# Side-chain replacements in a minibinder against a Phyllobacteriaceae histidine kinase

The target is a histidine kinase from Phyllobacteriaceae, or possibly one domain of it.

Target sequence: MGKPLVLVVDDEALIALDMESTLSEAGFAVALAATCSQAKRFLADHTPAAAILDVRLSDGETVDAAKTLAARAVPFVVYSGLGVEETHEAFSPGVRVMKPAGPAEVVRALKAMTAGQQKMTG

Starting binder sequence: SLPLSASELRAFERKVVKALRQYRKRLEAGMPELAGKELVESVHGLFKEYGSPGTKDQIQKALDQFKNRVGDPEVARRLQAAFDEVFN

The two are predicted to dock like this:
């Protein structure tokens, strides 16, 4: 079995690439999506071990991705500058990390979520 | 002159991220003056490598995002000054 795959959804390229580098150093495989459409296409064909979602992208909010991940019991981090009352209820199952927190804080949260899943075998 | 292609812009962005990650390592090692100097020098070189009248807006947009990830306002000012020197 290869490295656990993390979907990173963020339209700010430098944030996404910085996150990818930090995740790769931490032992994850990474897929990047810069739009809601790209995230939707990825999730149509794959189920990642975890995801990191920005709330608002150029083509809308990542509400459908959050709903899909929750329906599949895939843990996700909500990486946003928006507070709880400013975001759709679909994001409530996610663990929140406020921007401008660095990628190390996001990866720590994500490692805690995925460590339990890798130990849960059938 | 033309703006950067998608692949050229991604290459530029990857190099900026590499410089930012080295900057953070120097800060963690307790070397903030070296960290700032190295970051400004590296990114100044990238402005020169990728800079043209057609790429100015793309590179300014990336710099604005990058400055937000740098915690030291003096370093952020030096980065903007380096941009202005190349694109003035």
């Amino acid at each position: 079995m290869g490295k656990p795959l993390v979907l990173v959804v963020d339209d700010e390229a430098l944030i996404a690439l910085d996150m990818e580098s930090t995740l790769s150093e931490a032992g994850f495989a990474v897929a990047l999506a810069a739009t809601c459409s790209q995230a939707k296409r990825f999730l149509a064909d794959h189920t990642p071990a975890a995801a990191i979602l920005d709330v608002r992208l150029s083509d809308g909010e990542t509400v459908d991705a959050a709903k899909t991940l929750a329906a599949r019991a895939v843990p996700f981090v909500v990486y946003s500058g928006l507070g709880v009352e400013e975001t759709h209820e679909a994001f409530s199952p996610g663990v929140r990390v406020m921007k401008p927190a660095g990628p190390a804080e996001v990866v720590r949260a994500l490692k805690a979520m995925t460590a339990g899943q890798q130990k849960m075998t059938g | 002159s033309l703006p950067l292609s998608a692949s050229e812009l991604r290459a530029f962005e990857r190099k900026v991220v590499k410089a930012l990650r080295q900057y953070r390592k120097r800060l963690e090692a307790g070397m903030p003056e070296l960290a700032g100097k190295e970051l400004v020098e590296s990114v100044h070189g990238l402005f020169k490598e990728y800079g043209s009248p057609g790429t100015k807006d793309q590179i300014q947009k990336a710099l604005d995002q990058f400055k937000n990830r740098v915690g030291d306002p003096e370093v952020a000012r030096r980065l903007q000054a380096a941009f202005d020197e190349v694109f003035n």

All structures and binding outcomes here come from computation, not measurement.

## 1. Valine 17 to lysine

Changing valine 17 to lysine yields a binder predicted to grip the target far less firmly than the starting design. Val17, on the binder's first helix, rests against target Leu14, Leu17 and Asp18, whereas the variant has no reliable placement. Burying a charge between leucines is probably costly, and the start remains the working design.

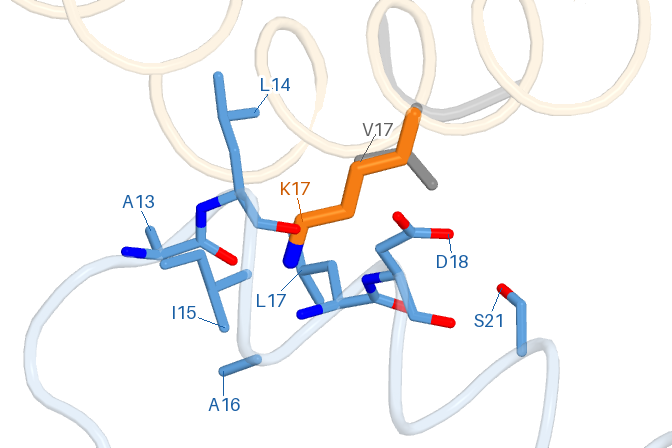
Valine 17 (gray) to lysine (orange), laid onto the earlier pose, with target residues including Leu14, Leu17 and Asp18 in blue. Dashes in these pictures mark polar contacts in a single prediction; the text counts only contacts that most of the models share.

## 2. Glutamate 13 to methionine, arginine 24 to methionine

Modelled with the target, the variant taking both glutamate 13 and arginine 24 to methionine seems a weaker binder. In the working design, Glu13 touches target Leu14, while Arg24 forms a salt bridge with target Asp18 and lies against Pro103. The variant's position is uncertain. Losing the bridge may explain this, although neither replacement is isolated.

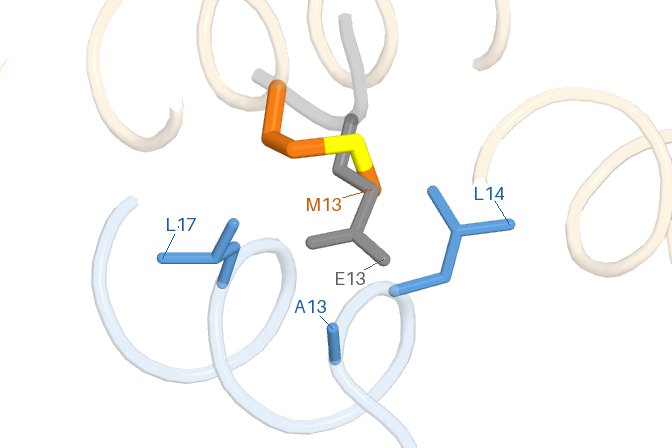
Glutamate 13 to methionine, with target Ala13, Leu14 and Leu17.

## 3. Glutamate 13 to arginine, phenylalanine 66 to alanine

With glutamate 13 to arginine and phenylalanine 66 to alanine, predicted binding holds about steady. Position 13 shifts from target Leu14 to Ala13 and Leu17, and binder Arg10 leaves Leu17. The faint contact of Phe66 with target Leu14 also disappears. Gains may offset losses, and neither replacement is kept.

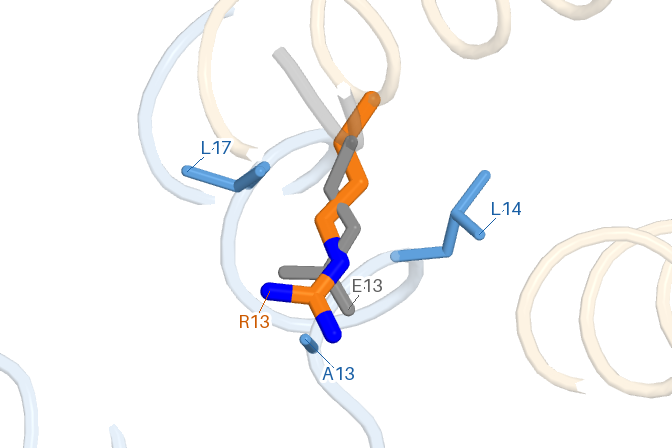
Glutamate 13 to arginine, with target Ala13, Leu14 and Leu17.

## 4. Glutamate 13 to glutamine, arginine 69 to isoleucine

Modelled here are glutamate 13 to glutamine and arginine 69 to isoleucine, which together appear to enhance binding. Gln13 still meets target Leu14. On the binder's third helix, Arg69 touches target Ile15 and hydrogen-bonds to Tyr79, whereas Ile69 covers both Leu14 and Ile15.

A nonpolar side chain plausibly suits this patch, though the glutamine may contribute. Binder Val17 loses target Leu14, and binder Arg21 its bridge to Asp18, yet both replacements enter the working design.

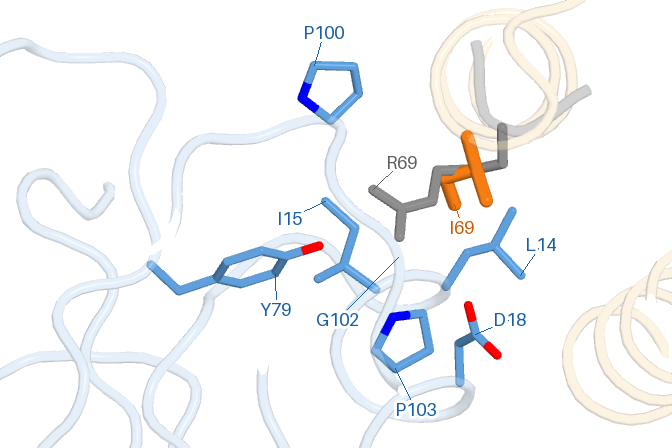
Arginine 69 to isoleucine, with target residues including Leu14, Ile15 and Tyr79.

## 5. Glutamine 13 to histidine

Changing glutamine 13 to histidine is expected to weaken the complex. His13 keeps target Leu14 and adds Leu17, but binder Arg10 and Arg14 both lose their hold on Leu17. The ring may displace more useful packing than it supplies, and Gln13 stays.

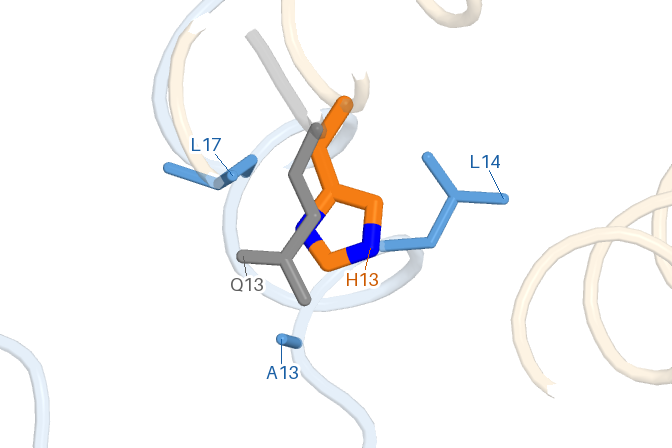
Glutamine 13 to histidine, with target Ala13, Leu14 and Leu17.

## 6. Arginine 10 to lysine, isoleucine 69 to glutamate

Under arginine 10 to lysine and isoleucine 69 to glutamate, predicted binding moves sharply downward. The working design sets Arg10 against target Leu17 and Ile69 against Leu14 and Ile15, but the variant gives no dependable complex. A carboxylate on this nonpolar patch, near target Asp18, is the likelier cause, though the lysine cannot be excluded.

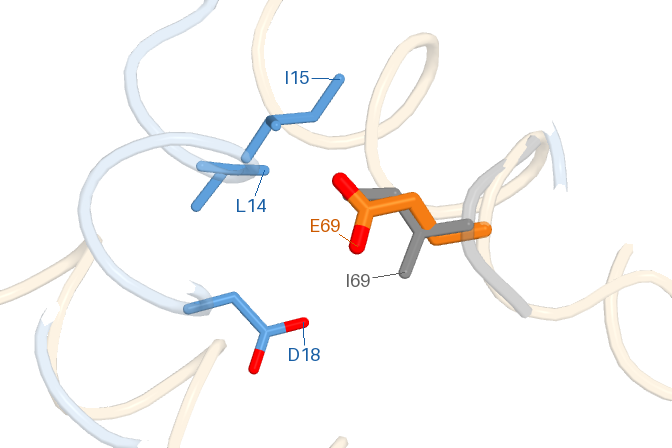
Isoleucine 69 to glutamate, with target Leu14, Ile15 and Asp18.

## 7. Arginine 24 to glutamine

Changing arginine 24 to glutamine yields a binder predicted to hold the target far less firmly than the working design. Neutral, shorter glutamine cannot reproduce the salt bridge to target Asp18 and may fall short of Pro103. The variant cannot be placed reliably, which suggests that Arg24 is an anchor.

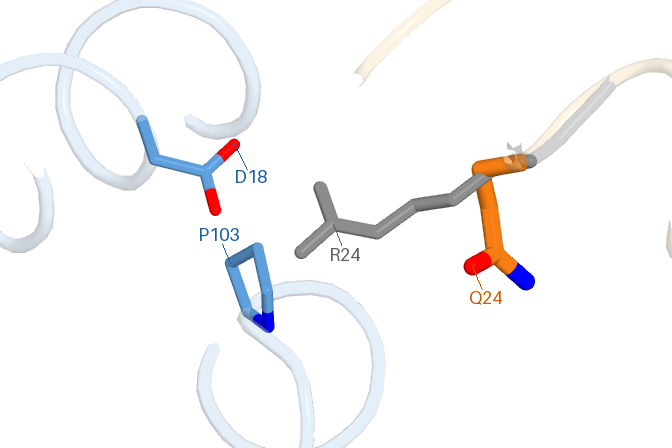
Arginine 24 to glutamine, laid onto the earlier pose, with target Asp18 and Pro103.

## 8. Arginine 10 to leucine, isoleucine 69 to methionine

The variant combining arginine 10 to leucine with isoleucine 69 to methionine is, as modelled, a stronger binder. Leu10 preserves the contact with target Leu17 without carrying a charge. Met69 retains target Leu14 and Ile15 and also reaches Asp18.

Binder Val17 regains target Leu14, and binder Arg21 its bridge to Asp18. The pair may therefore seat the helices better, and both are carried forward.

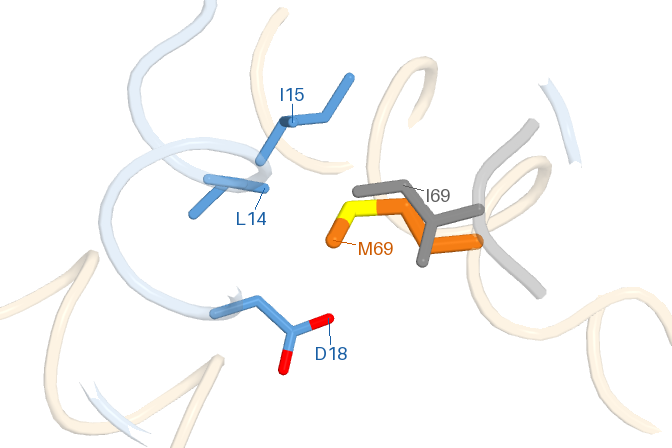
Isoleucine 69 to methionine, with target Leu14, Ile15 and Asp18.

## 9. Leucine 10 to phenylalanine, arginine 24 to glutamate

For leucine 10 to phenylalanine with arginine 24 to glutamate, the computed verdict is greatly worsened binding. No trustworthy arrangement emerges. Glu24 would probably repel target Asp18, which arginine attracts. Any effect of exchanging leucine for a ring beside target Leu17 cannot be separated from this.

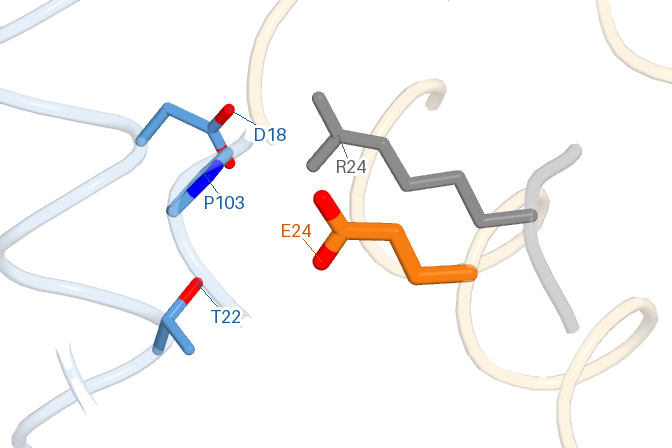
Arginine 24 to glutamate, with target Asp18, Thr22 and Pro103.

## 10. Serine 7 to alanine

The replacement modelled here, serine 7 to alanine, appears to leave binding essentially unaffected. Neither side chain makes lasting contact with the target, so the hydroxyl probably matters little to the interface. Ser7 is retained.

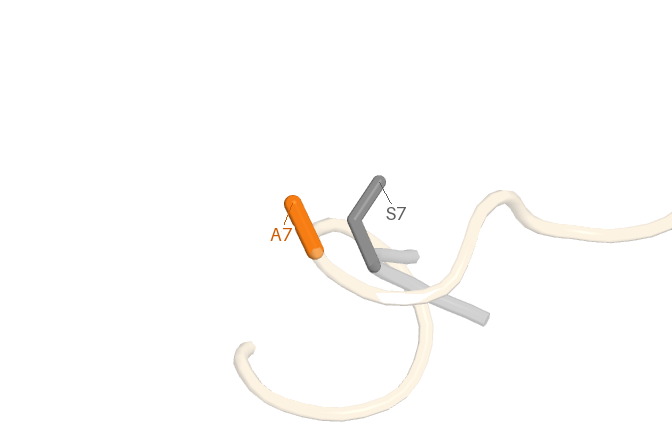
Serine 7 to alanine, with no target residue near enough to draw.

## 11. Arginine 21 to lysine

Changing arginine 21 to lysine is expected to leave the complex about as stable. Arg21 bridges to target Asp18 and Glu25, lies against Ser21 and Thr22, and hydrogen-bonds to Thr22. Lysine keeps the Glu25 bridge, the Ser21 contact and the hydrogen bond.

Elsewhere, binder Val17 loses target Leu14, while binder Gln13 gains target Leu17 and binder Gln65 hydrogen-bonds to the backbone of target Ile15. These gains may compensate for the missing Asp18 bridge. Arg21 stays.

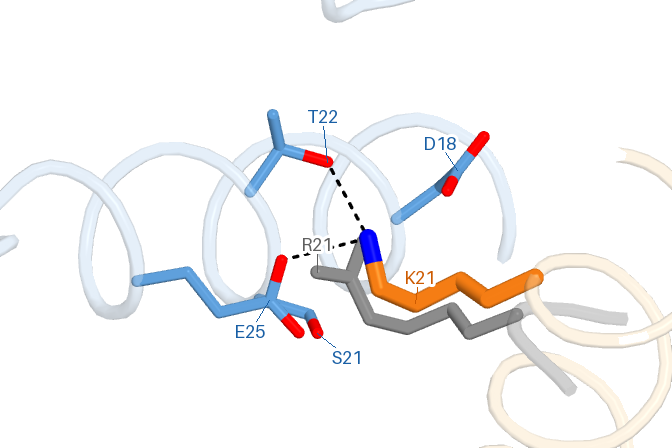
Arginine 21 to lysine, with target Asp18, Ser21, Thr22 and Glu25.

## 12. Valine 17 to alanine, leucine 20 to glycine

With valine 17 to alanine and leucine 20 to glycine, predicted binding falls steeply. Val17 normally fits among target Leu14, Leu17 and Asp18, while Leu20 only grazes Asp18. The variant finds no clear seat. Alanine may leave a cavity and glycine may destabilize the helix, and either could be responsible.

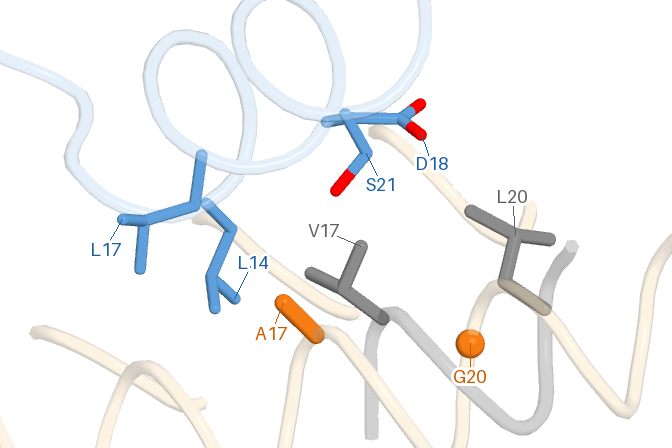
Valine 17 to alanine and leucine 20 to glycine, with target Leu14, Leu17, Asp18 and Ser21.

## 13. Arginine 24 to glycine, methionine 69 to tyrosine

Arginine 24 to glycine with methionine 69 to tyrosine yields a far looser predicted grip. Gly24 gives up target Asp18 and Pro103, and Tyr69 keeps Leu14 but loses Ile15 and Asp18. Binder Gln13 and Gln65 also leave target Leu14. Both the missing bridge and a poorly fitting ring could contribute.

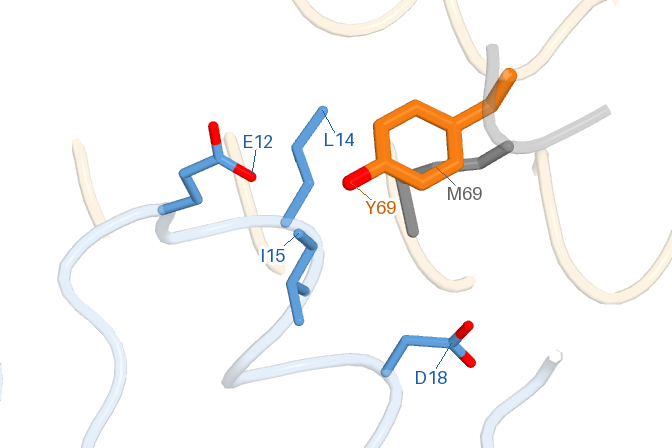
Methionine 69 to tyrosine, with target Glu12, Leu14, Ile15 and Asp18.

## 14. Arginine 24 to tyrosine

Modelled in complex, the arginine 24 to tyrosine variant seems a much weaker binder. Tyrosine merely brushes target Asp18, where arginine forms a salt bridge and also reaches Pro103. As with glutamine, hydrogen-bonding capacity apparently cannot substitute for a long, positively charged side chain.

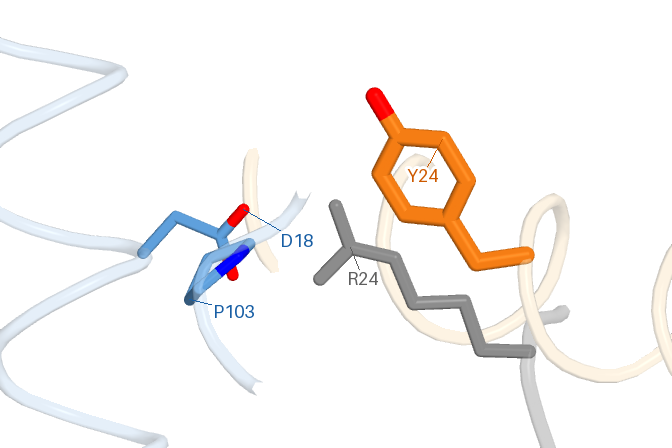
Arginine 24 to tyrosine, with target Asp18 and Pro103.

## 15. Arginine 14 to alanine, alanine 62 to lysine

For arginine 14 to alanine with alanine 62 to lysine, predicted binding is much worsened. Binder Arg14 lies along target Leu17 and pairs with Glu20, while binder Ala62 scarcely reaches target Leu14. The variant's placement is unresolved, so the cause could be the lost arginine, a bulky charge beside Leu14, or both.

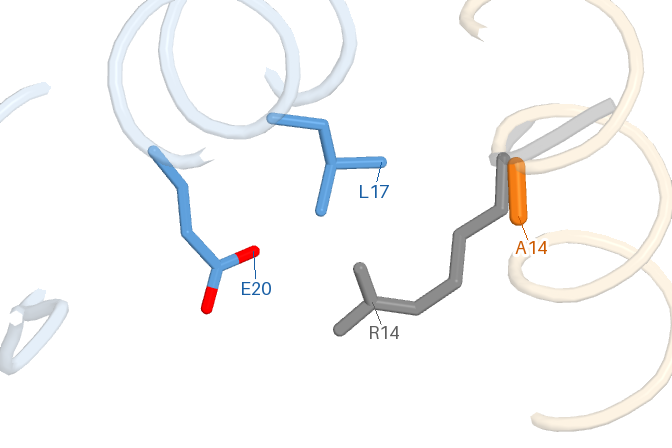
Arginine 14 to alanine, laid onto the earlier pose, with target Leu17 and Glu20.

## 16. Phenylalanine 66 to leucine

Modelled in this case is phenylalanine 66 to leucine, which appears to enhance binding. In the working design Phe66 sits against target Leu14, whereas Leu66 only skims it. The contacts do not explain the gain. The replacement is kept.

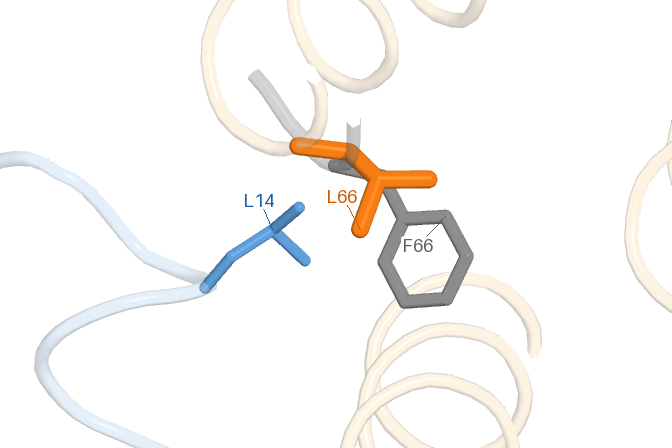
Phenylalanine 66 to leucine, with target Leu14.

## The resulting design and the target's preferences

The best design is variant 16, predicted to bind far better than the start, with a confidently modelled interface. It carries Leu10, Gln13, Leu66 and Met69.

Final binder sequence: SLPLSASELLAFQRKVVKALRQYRKRLEAGMPELAGKELVESVHGLFKEYGSPGTKDQIQKALDQLKNMVGDPEVARRLQAAFDEVFN

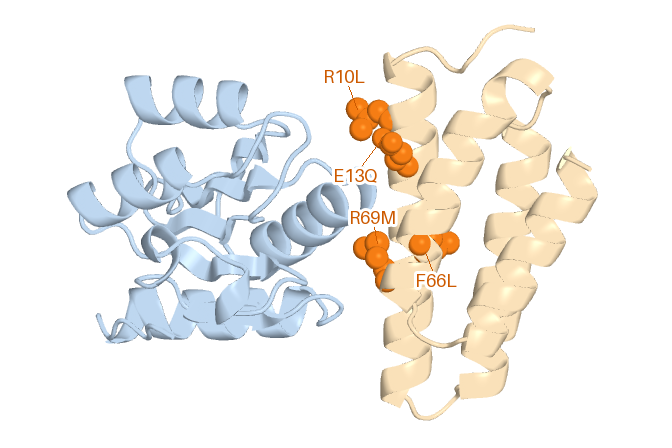
The final complex, with the target pale blue, the binder pale orange and side chains that differ from the start as orange spheres.

The predictions favor a binder that covers target Leu14, Ile15 and Leu17 with aliphatic side chains. Binder Val17 is central, supported by Leu10, Val16 and Met69, while neutral Gln13 and Gln65 border target Leu14. The gains involving binder positions 10, 13 and 69 come from paired replacements, so their individual shares are unknown. At position 66, leucine is favored over phenylalanine on its own.

Around this patch, the predictions favor long, positive side chains facing the target's acids: binder Arg24 to Asp18, Arg21 to Asp18 and Glu25, and Arg14 to Glu20. Lysine serves about equally at position 21, but every variant lacking Arg24 fares worse. The changes to avoid are removing that arginine and placing lysine at 17 or histidine at 13. Paired replacements also caution against glutamate or tyrosine at 69, shrinking residues 14, 17 or 20, and lysine at 62.